# Shaping a nanobody against a Pseudomonas DUF3892 protein

The starting design is a 116-residue nanobody modelled against a helix and the neighbouring strands of a DUF3892 domain-containing protein from Pseudomonas.

Target sequence: MAKQYYINGVRLDEDEEHIESVSVRKQDTKEHYLVPRGFVALLIKSGISFKTRYFYEKEWHTGAEIEVYEETFLRANPNHSARDNLRNLKKV

Starting nanobody: EVQLVESGGGLVQPGRSLTLSCAASGFPVSLNVMGWYRQAPGKQRELVAAILGERLNYADSVKGRFTISRDNAKNSIYLQMNSLRPEDTALYYCAAARVSSMALYWGQGTQVTVSS

Folding the sequences together gives this model.
């Protein structure tokens, strides 16, 4: 049984056009790591699942499954709400 | 303790080749994400190449010119850089992420300068 990984924050590039890195935590751990987008893309391609986590109305919520597009870019599953859009996560 | 030590950088003329090496200790390269990033003056760090198992990623700007490889016996990764251009000038970093925890490690970098 593979553990779930969560993305709760993003760091944008200097032009604020693309996500450079994401803040990742493994299920059942407290440590967060700022992992580059290109590495996360490889991890997803290898079968590792990532979902968003966000704070809204005084509670934490688990949001969209993350998928790879155009080889190295990340997006949330398009059927989820705007609140779990990757670009709307906490900036780190 | 995890350490990543880059080597192989230098000053080279356009059109020439270099091979960068990254020796890892305290961290098995065969089981985890390994890669090369570079940072040119005044620019953000960008992906060059990454490897996990049999899967590879390359930046579009280096496809066909650069090759990432892994030697499990030496616990090392390499970047073969061919047909170097002035715009490849940058500080090149080895980077690694543990699959089990997502812990991320960076080396100190090795400078590559491509100039006439």
């Amino acid at each position: 049984m593979a553990k779930q990984y969560y993305i709760n924050g993003v760091r944008l590039d200097e032009d604020e056009e693309h996500i450079e890195s994401v803040s990742v935590r493994k299920q059942d751990t407290k440590e967060h790591y700022l992992v580059p987008r290109g590495f996360v893309a490889l991890l997803i391609k290898s079968g590792i699942s990532f979902k968003t986590r966000y704070f809204y109305e005084k509670e934490w919520h688990t949001g969209a499954e993350i998928e790879v597009y155009e080889e190295t870019f990340l997006r949330a599953n398009p059927n989820h709400s705007a609140r779990d859009n990757l670009r709307n996560l906490k900036k780190v | 303790e995890v350490q990543l030590v880059e080597s192989g950088g230098g000053l080279v003329q356009p059109g020439r080749s270099l091979t960068l090496s990254c020796a890892a200790s305290g961290f098995p390269v065969s089981l985890n994400v390994m890669g090369w990033y570079r940072q040119a003056p005044g620019k953000q760090r960008e992906l060059v190449a990454a490897i996990l198992g049999e899967r590879l990623n390359y930046a579009d700007s280096v496809k066909g010119r650069f090759t990432i490889s892994r030697d499990n016996a030496k616990n090392s990764i390499y970047l073969q850089m061919n047909s170097l251009r002035p715009e490849d000038t940058a500080l090149y970093y080895c980077a690694a992420a543990r699959v089990s925890s997502m812990a991320l490690y960076w080396g100190q970098g090795t400078q590559v300068t491509v100039s006439s």

All structures and binding effects described here are computed, not measured in a laboratory. Residues are numbered sequentially along each chain, without an antibody numbering scheme.

The interface centres on Phe39 of the target helix. Around its ring gather the nanobody's three binding loops, with Val33 from CDR1, Ala50 from CDR2, and Ala95, Ala97 and Leu104 from CDR3, joined by framework Tyr37. Further along the helix, binder Leu52 covers target Leu42 and Leu43. CDR3 also reaches the strands, where its backbone hydrogen-bonds to target Tyr5 and Lys26 and its Met102 settles into a hydrophobic patch.

Each variant is built from and compared with the current lead, initially this design.

## Ala50→Pro and Ala97→Arg

Both binder alanines rest against target Phe39. The variant ranks far lower, and no reliable bound arrangement emerges. Proline may distort the backbone, or arginine may crowd the aromatic ring, but their effects cannot be separated. Both alanines stay.

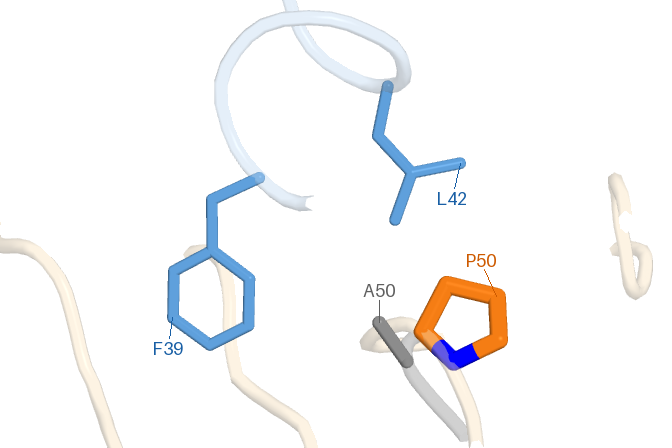
Ala50→Pro is overlaid on the earlier pose near target Phe39 and Leu42, with the old side chain gray, the new one orange and target residues blue. These views use one predicted model apiece and draw its polar contacts as dashes; a bond that most other predictions lack is treated as absent in the text.

## Pro28→Ile, Asn57→Ser and Ser100→Glu

Binder Pro28 has no persistent contact. Asn57 hydrogen-bonds to target Lys45 and the Gly38 backbone and touches Thr72, while the binder's Ser100 backbone bonds to target Tyr5 and Lys26.

Together the replacements are predicted to be harmless but bring no gain, and none is kept. Ile28 remains out of steady contact, Ser57 trades the hydrogen bonds for packing against target Leu42, and Glu100 keeps the bond to target Tyr5 while forming a salt bridge with Lys26. Gains and losses may cancel.

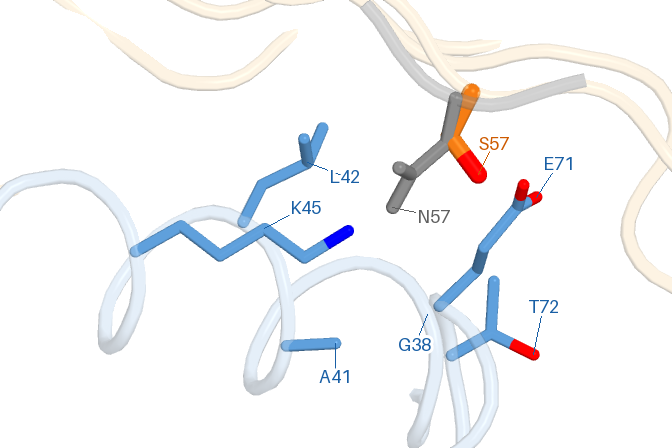
Asn57→Ser is shown among target Gly38, Leu42, Lys45 and Thr72.

## Ala103→Arg

Ala103 in CDR3 lies against target Tyr33. The arginine variant is a better predicted binder and becomes the current lead. Arg103 meets the same tyrosine, perhaps covering more of its ring. Elsewhere, binder Asn57 loses its hydrogen bond to target Lys45, so the contacts do not clearly explain the gain.

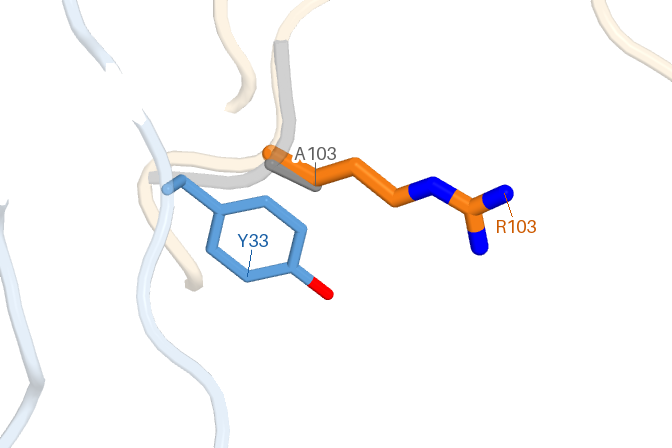
Ala103→Arg is shown beside target Tyr33.

## Val33→Met, Ser100→Ile and Arg103→Ser

Binder Val33 contacts target Phe39 and Leu43, Ser100 makes backbone bonds to the target strands, and Arg103 meets target Tyr33. This combination is predicted to be severely damaging and is dropped. The nanobody cannot be placed with confidence. Methionine may be too long for the space beside the helix, although either accompanying replacement could contribute.

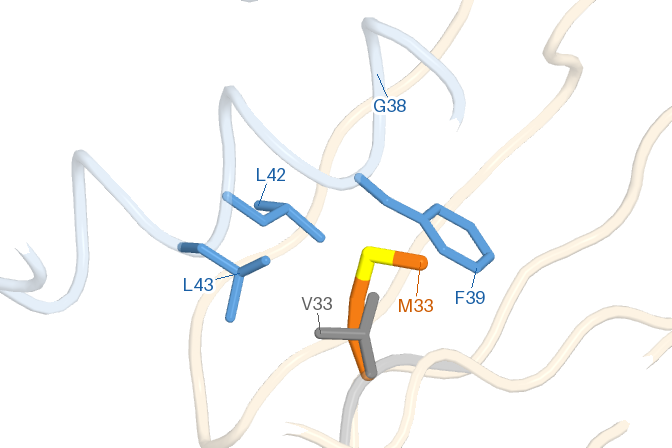
Val33→Met is overlaid on the earlier pose near target Gly38, Phe39, Leu42 and Leu43.

## Leu56→Lys

Leu56 in CDR2 only grazes target Leu42. Lysine ranks about the same, leaving the current lead unchanged. It makes the same marginal contact, suggesting a position exposed enough for a charge to remain in water.

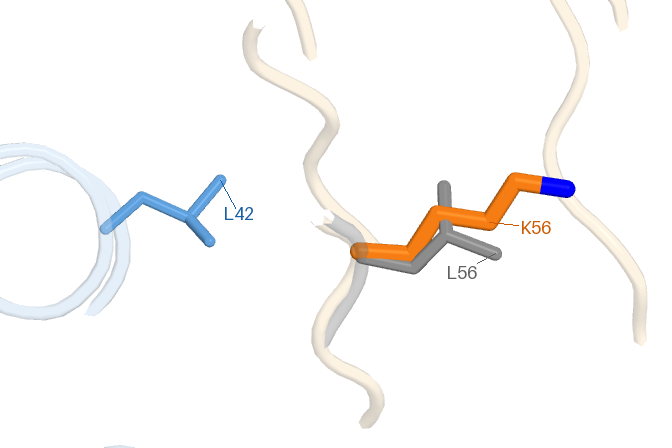
Leu56→Lys appears next to target Leu42.

## Leu52→His and Ser100→Val

Binder Leu52 covers target Leu42 and Leu43, and the Ser100 backbone bonds to target Tyr5 and Lys26. The result is a much poorer predicted binder and is set aside.

His52 retains target Leu42 and hydrogen-bonds to Ser46 but loses Leu43. Val100 keeps only the bond to target Lys26, and binder Met102 loses target Ile48. A new polar contact apparently cannot repay the combined loss of hydrophobic packing and a backbone bond.

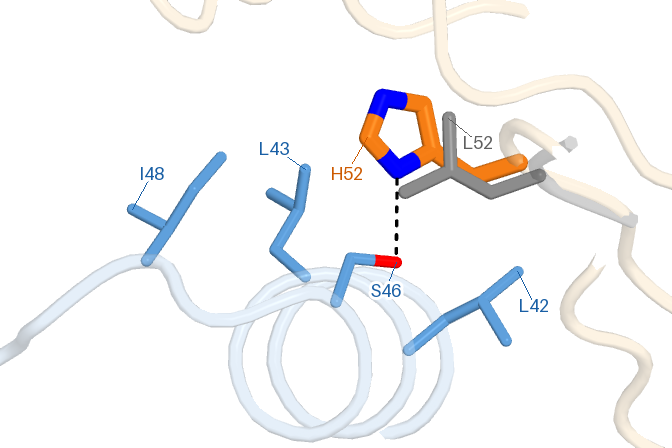
Leu52→His is shown with target Leu42, Leu43, Ser46 and Ile48.

## Ile51→Phe

Ile51 in CDR2 makes only glancing contact with target Leu42. Phenylalanine ranks far worse and yields no dependable pose, so isoleucine stays. This position usually faces into a nanobody's core, where a bulky ring could displace the neighbouring residues that meet the target.

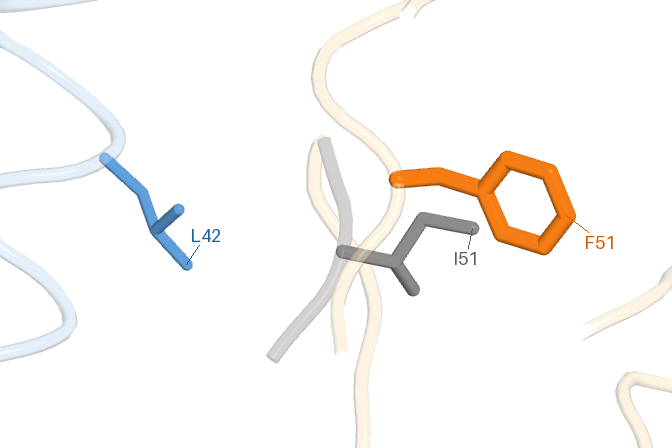
Ile51→Phe appears near target Leu42.

## Ala95→Arg and Leu104→Tyr

Both CDR3 residues touch target Phe39, and Leu104 also meets target Pro36. The pair is predicted to be very harmful and is not retained. With no trustworthy model of the complex, one can only infer that larger, more polar side chains fit badly at one or both of these hydrophobic sites.

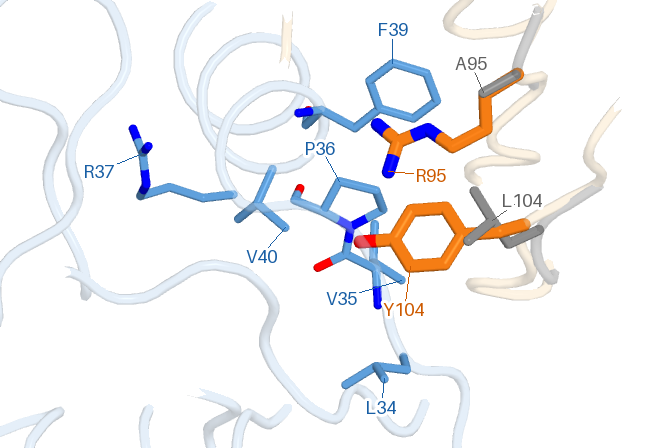
Leu104→Tyr and Ala95→Arg are overlaid on the earlier pose near target Val35, Pro36 and Phe39.

## Ser101→Asn and Leu104→Ile

Binder Ser101 brushes target Tyr5 and Tyr33, while Leu104 sits against target Pro36 and Phe39. This variant ranks higher, and both replacements join Arg103 in the current lead.

Asn101 adds a faint contact with target Lys26, and Ile104 keeps leucine's partners. Isoleucine branches closer to the backbone and may fit this surface more neatly, but the contacts change too little to assign credit.

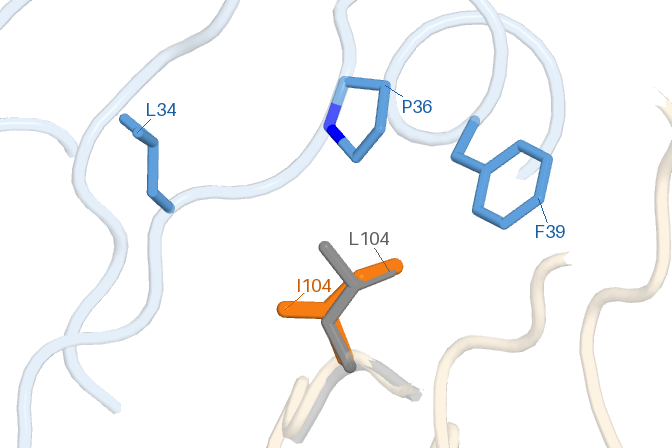
Leu104→Ile is shown with target Leu34, Pro36 and Phe39.

## Leu56→Met

Binder Leu56 lies at the fringe of the interface, just reaching target Leu42. Methionine is predicted to be tolerated without improvement and is not adopted here. It skims target Leu42 and Glu71, probably too lightly to matter.

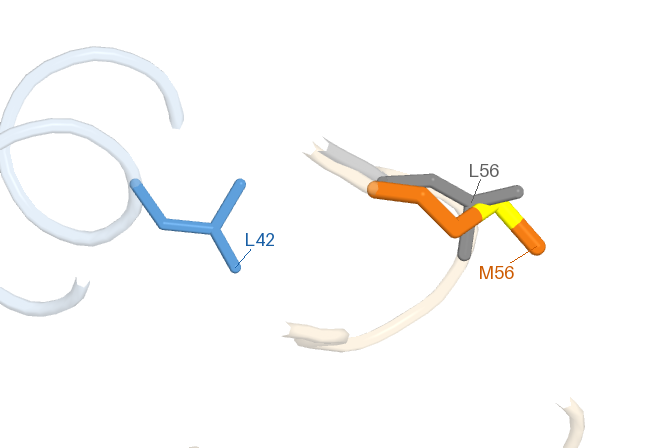
Leu56→Met appears beside target Leu42.

## Gly35→Met

Gly35 in CDR1 has only slight contact with target Phe39. With methionine, the design is a far poorer predicted binder and has no well-defined placement. Glycine is retained; its lack of a side chain probably leaves room for the target's ring.

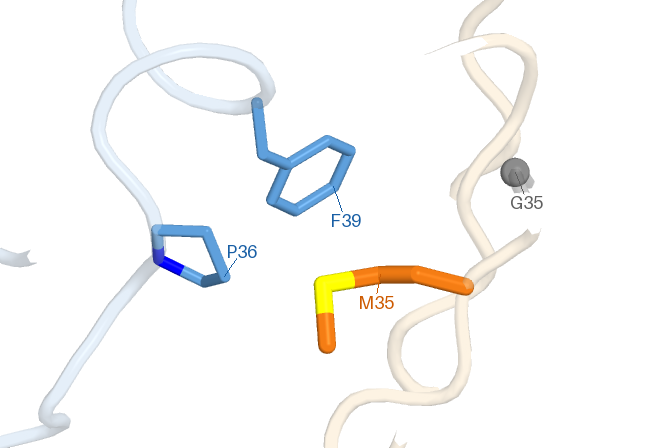
Gly35→Met is shown near target Pro36 and Phe39.

## Ser100→Glu, Asn101→Ser and Ile104→Leu

In the current lead, Ser100 bonds to target Tyr5 and Lys26, Asn101 brushes those residues and target Tyr33, and Ile104 contacts target Pro36 and Phe39. The variant ranks lower and is discarded.

Glu100 exchanges its backbone bond to target Lys26 for a salt bridge, Ser101 grazes only target Tyr33, and Leu104 keeps the same partners. Undoing the earlier favourable pair is a plausible cause, and the salt bridge seems not to compensate.

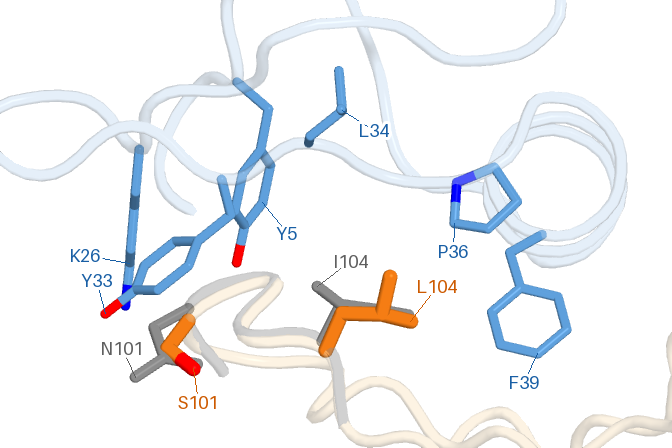
Ile104→Leu and Asn101→Ser appear with target Tyr5, Lys26, Tyr33, Pro36 and Phe39.

## Leu56→Met, Arg103→Ala and Ile104→Val

Binder Leu56 skims target Leu42, Arg103 lies on target Tyr33, and Ile104 meets target Pro36 and Phe39. The combination is predicted to be advantageous, and all three replacements enter the current lead.

Met56 stays peripheral and Ala103 still touches the tyrosine, while Val104 now packs against target Val35 and Pro36 and no longer Phe39. The shorter side chain may let CDR3 sit more comfortably along the strand, though this variant does not isolate it. Arginine appears dispensable in this setting.

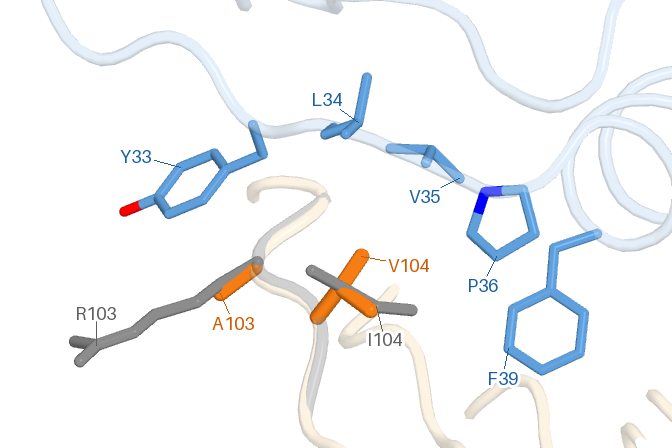
Ile104→Val and Arg103→Ala are shown with target Tyr33, Val35, Pro36 and Phe39.

## Met34→Gly, Ala95→Val and Met102→Tyr

Binder Met34 scarcely reaches target Phe39, whereas Ala95 packs against it. Met102 nestles among target Tyr5, Val24, Leu43, Ile48 and Phe50. The variant ranks much worse, gives no convincing complex and is dropped. Glycine could hollow out the nanobody's core, valine could crowd target Phe39, and a rigid tyrosine could misfit the patch that flexible methionine occupies.

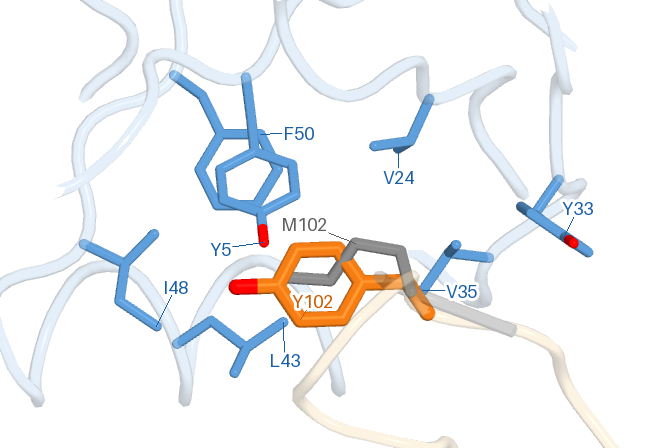
Met102→Tyr appears among target Tyr5, Val24, Leu43, Ile48 and Phe50.

## Ala50→Val

The methyl group of binder Ala50 sits by target Phe39. Valine is predicted to be harmful, so alanine stays.

Val50 keeps that contact and adds target Leu42, which binder Arg55 now touches too. However, binder Asn57 switches its hydrogen bond from the backbone of target Gly38 to that of Glu71, and Met102 loses target Ile48. The extra bulk seems to shift the nanobody, gaining local contact at the expense of the wider fit.

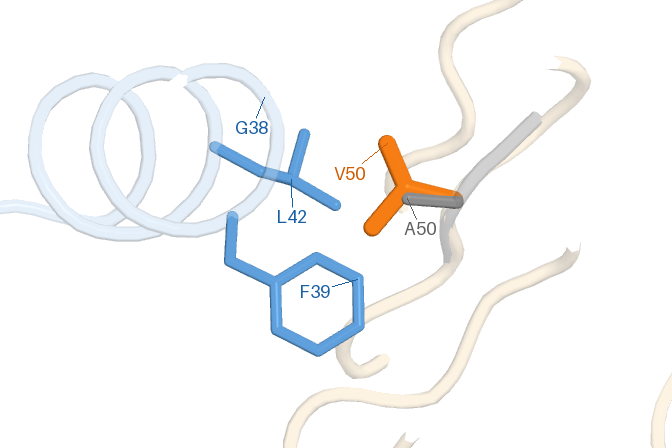
Ala50→Val is shown beside target Gly38, Phe39 and Leu42.

## Val104→Leu

Binder Val104 rests on target Val35 and Pro36. Restoring leucine makes a much poorer predicted binder, and valine is kept. Leu104 contacts target Pro36 and Phe39 but not Val35, while binder Met102 again loses target Ile48. This single replacement shows that position 104 matters in its own right, possibly because a longer side chain pushes CDR3 out of place.

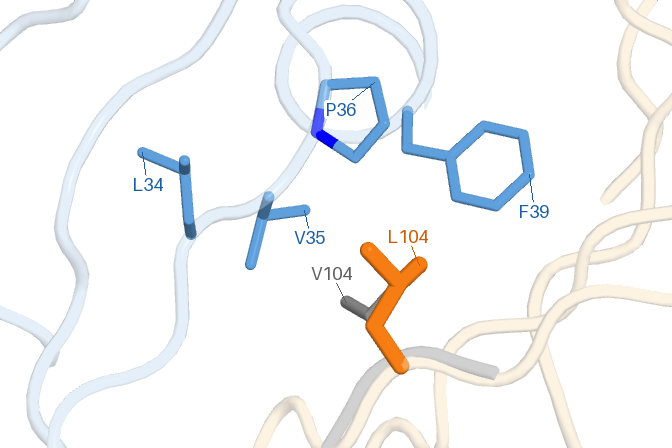
Val104→Leu appears with target Leu34, Val35, Pro36 and Phe39.

## Val104→Tyr

The same binder valine, against target Val35 and Pro36, now becomes aromatic. Tyrosine is predicted to be highly damaging and is not kept. No bound pose can be assigned reliably, but the result is consistent with a site too tight for a large ring.

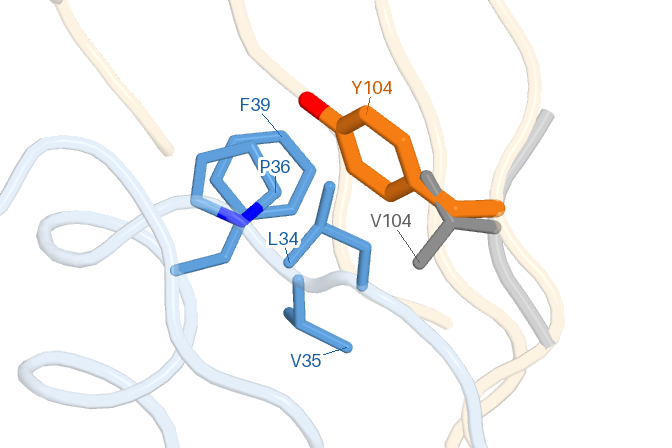
Val104→Tyr is shown near target Leu34, Val35, Pro36 and Phe39.

## Met34→Val and Met56→Trp

Binder Met34 and Met56 lightly touch target Phe39 and Leu42, respectively. The variant ranks about level with the current lead and does not displace it. Val34 keeps its slight contact, and Trp56 brushes target Leu42 and Lys45. Valine probably preserves enough internal packing, while tryptophan finds room at the rim.

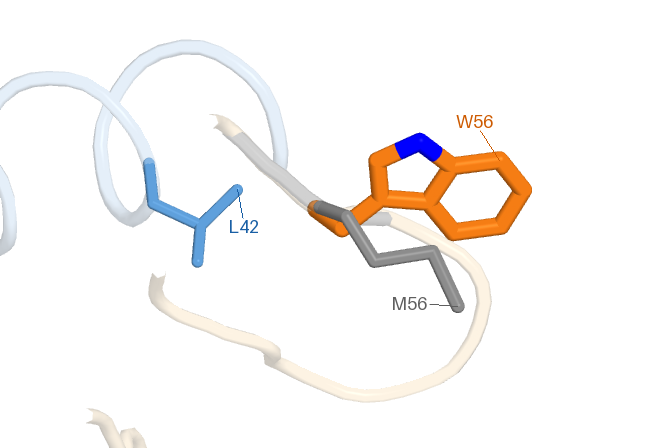
Met56→Trp appears next to target Leu42.

## The resulting design: Leu56→Met, Ser101→Asn and Leu104→Val

The best design overall carries these three replacements, with position 103 back at alanine. It is a far better predicted binder than the starting nanobody, and its interface is modelled with confidence. The framework also takes part: Tyr37 hydrogen-bonds to the backbone of target Gly38, Leu47 touches target Thr72, and Lys63 forms a salt bridge with target Glu71.

Final nanobody: EVQLVESGGGLVQPGRSLTLSCAASGFPVSLNVMGWYRQAPGKQRELVAAILGERMNYADSVKGRFTISRDNAKNSIYLQMNSLRPEDTALYYCAAARVSNMAVYWGQGTQVTVSS

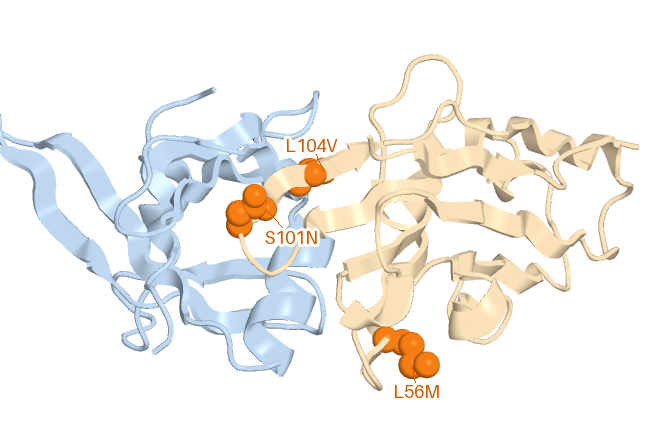
The whole final complex shows the target in pale blue, the binder in pale orange and the side chains that differ from the start as orange spheres.

## What this target wants from a binder

The predictions favor a close-fitting hydrophobic cradle for target Phe39, built from binder Val33 and Tyr37 and the small residues Gly35, Ala50, Ala95 and Ala97. Every variant that enlarges one of these small residues ranks lower, although only positions 35 and 50 are tested alone. In CDR2, they favor keeping Ile51 as a likely internal support and Leu52 over target Leu42 and Leu43.

In CDR3, the clearest preference is for a short, branched valine at 104, against target Val35 and Pro36, over leucine or tyrosine. The best-ranked design also keeps flexible Met102 in its hydrophobic patch and the backbone bonds from Val99 and Ser100 to the target strands. Alanine and arginine both appear at binder position 103 in leading designs, and peripheral position 56 accepts aliphatic, charged and aromatic side chains.

The main things to avoid, by these predictions, are added bulk around target Phe39 and new contacts that come at the cost of the existing fit.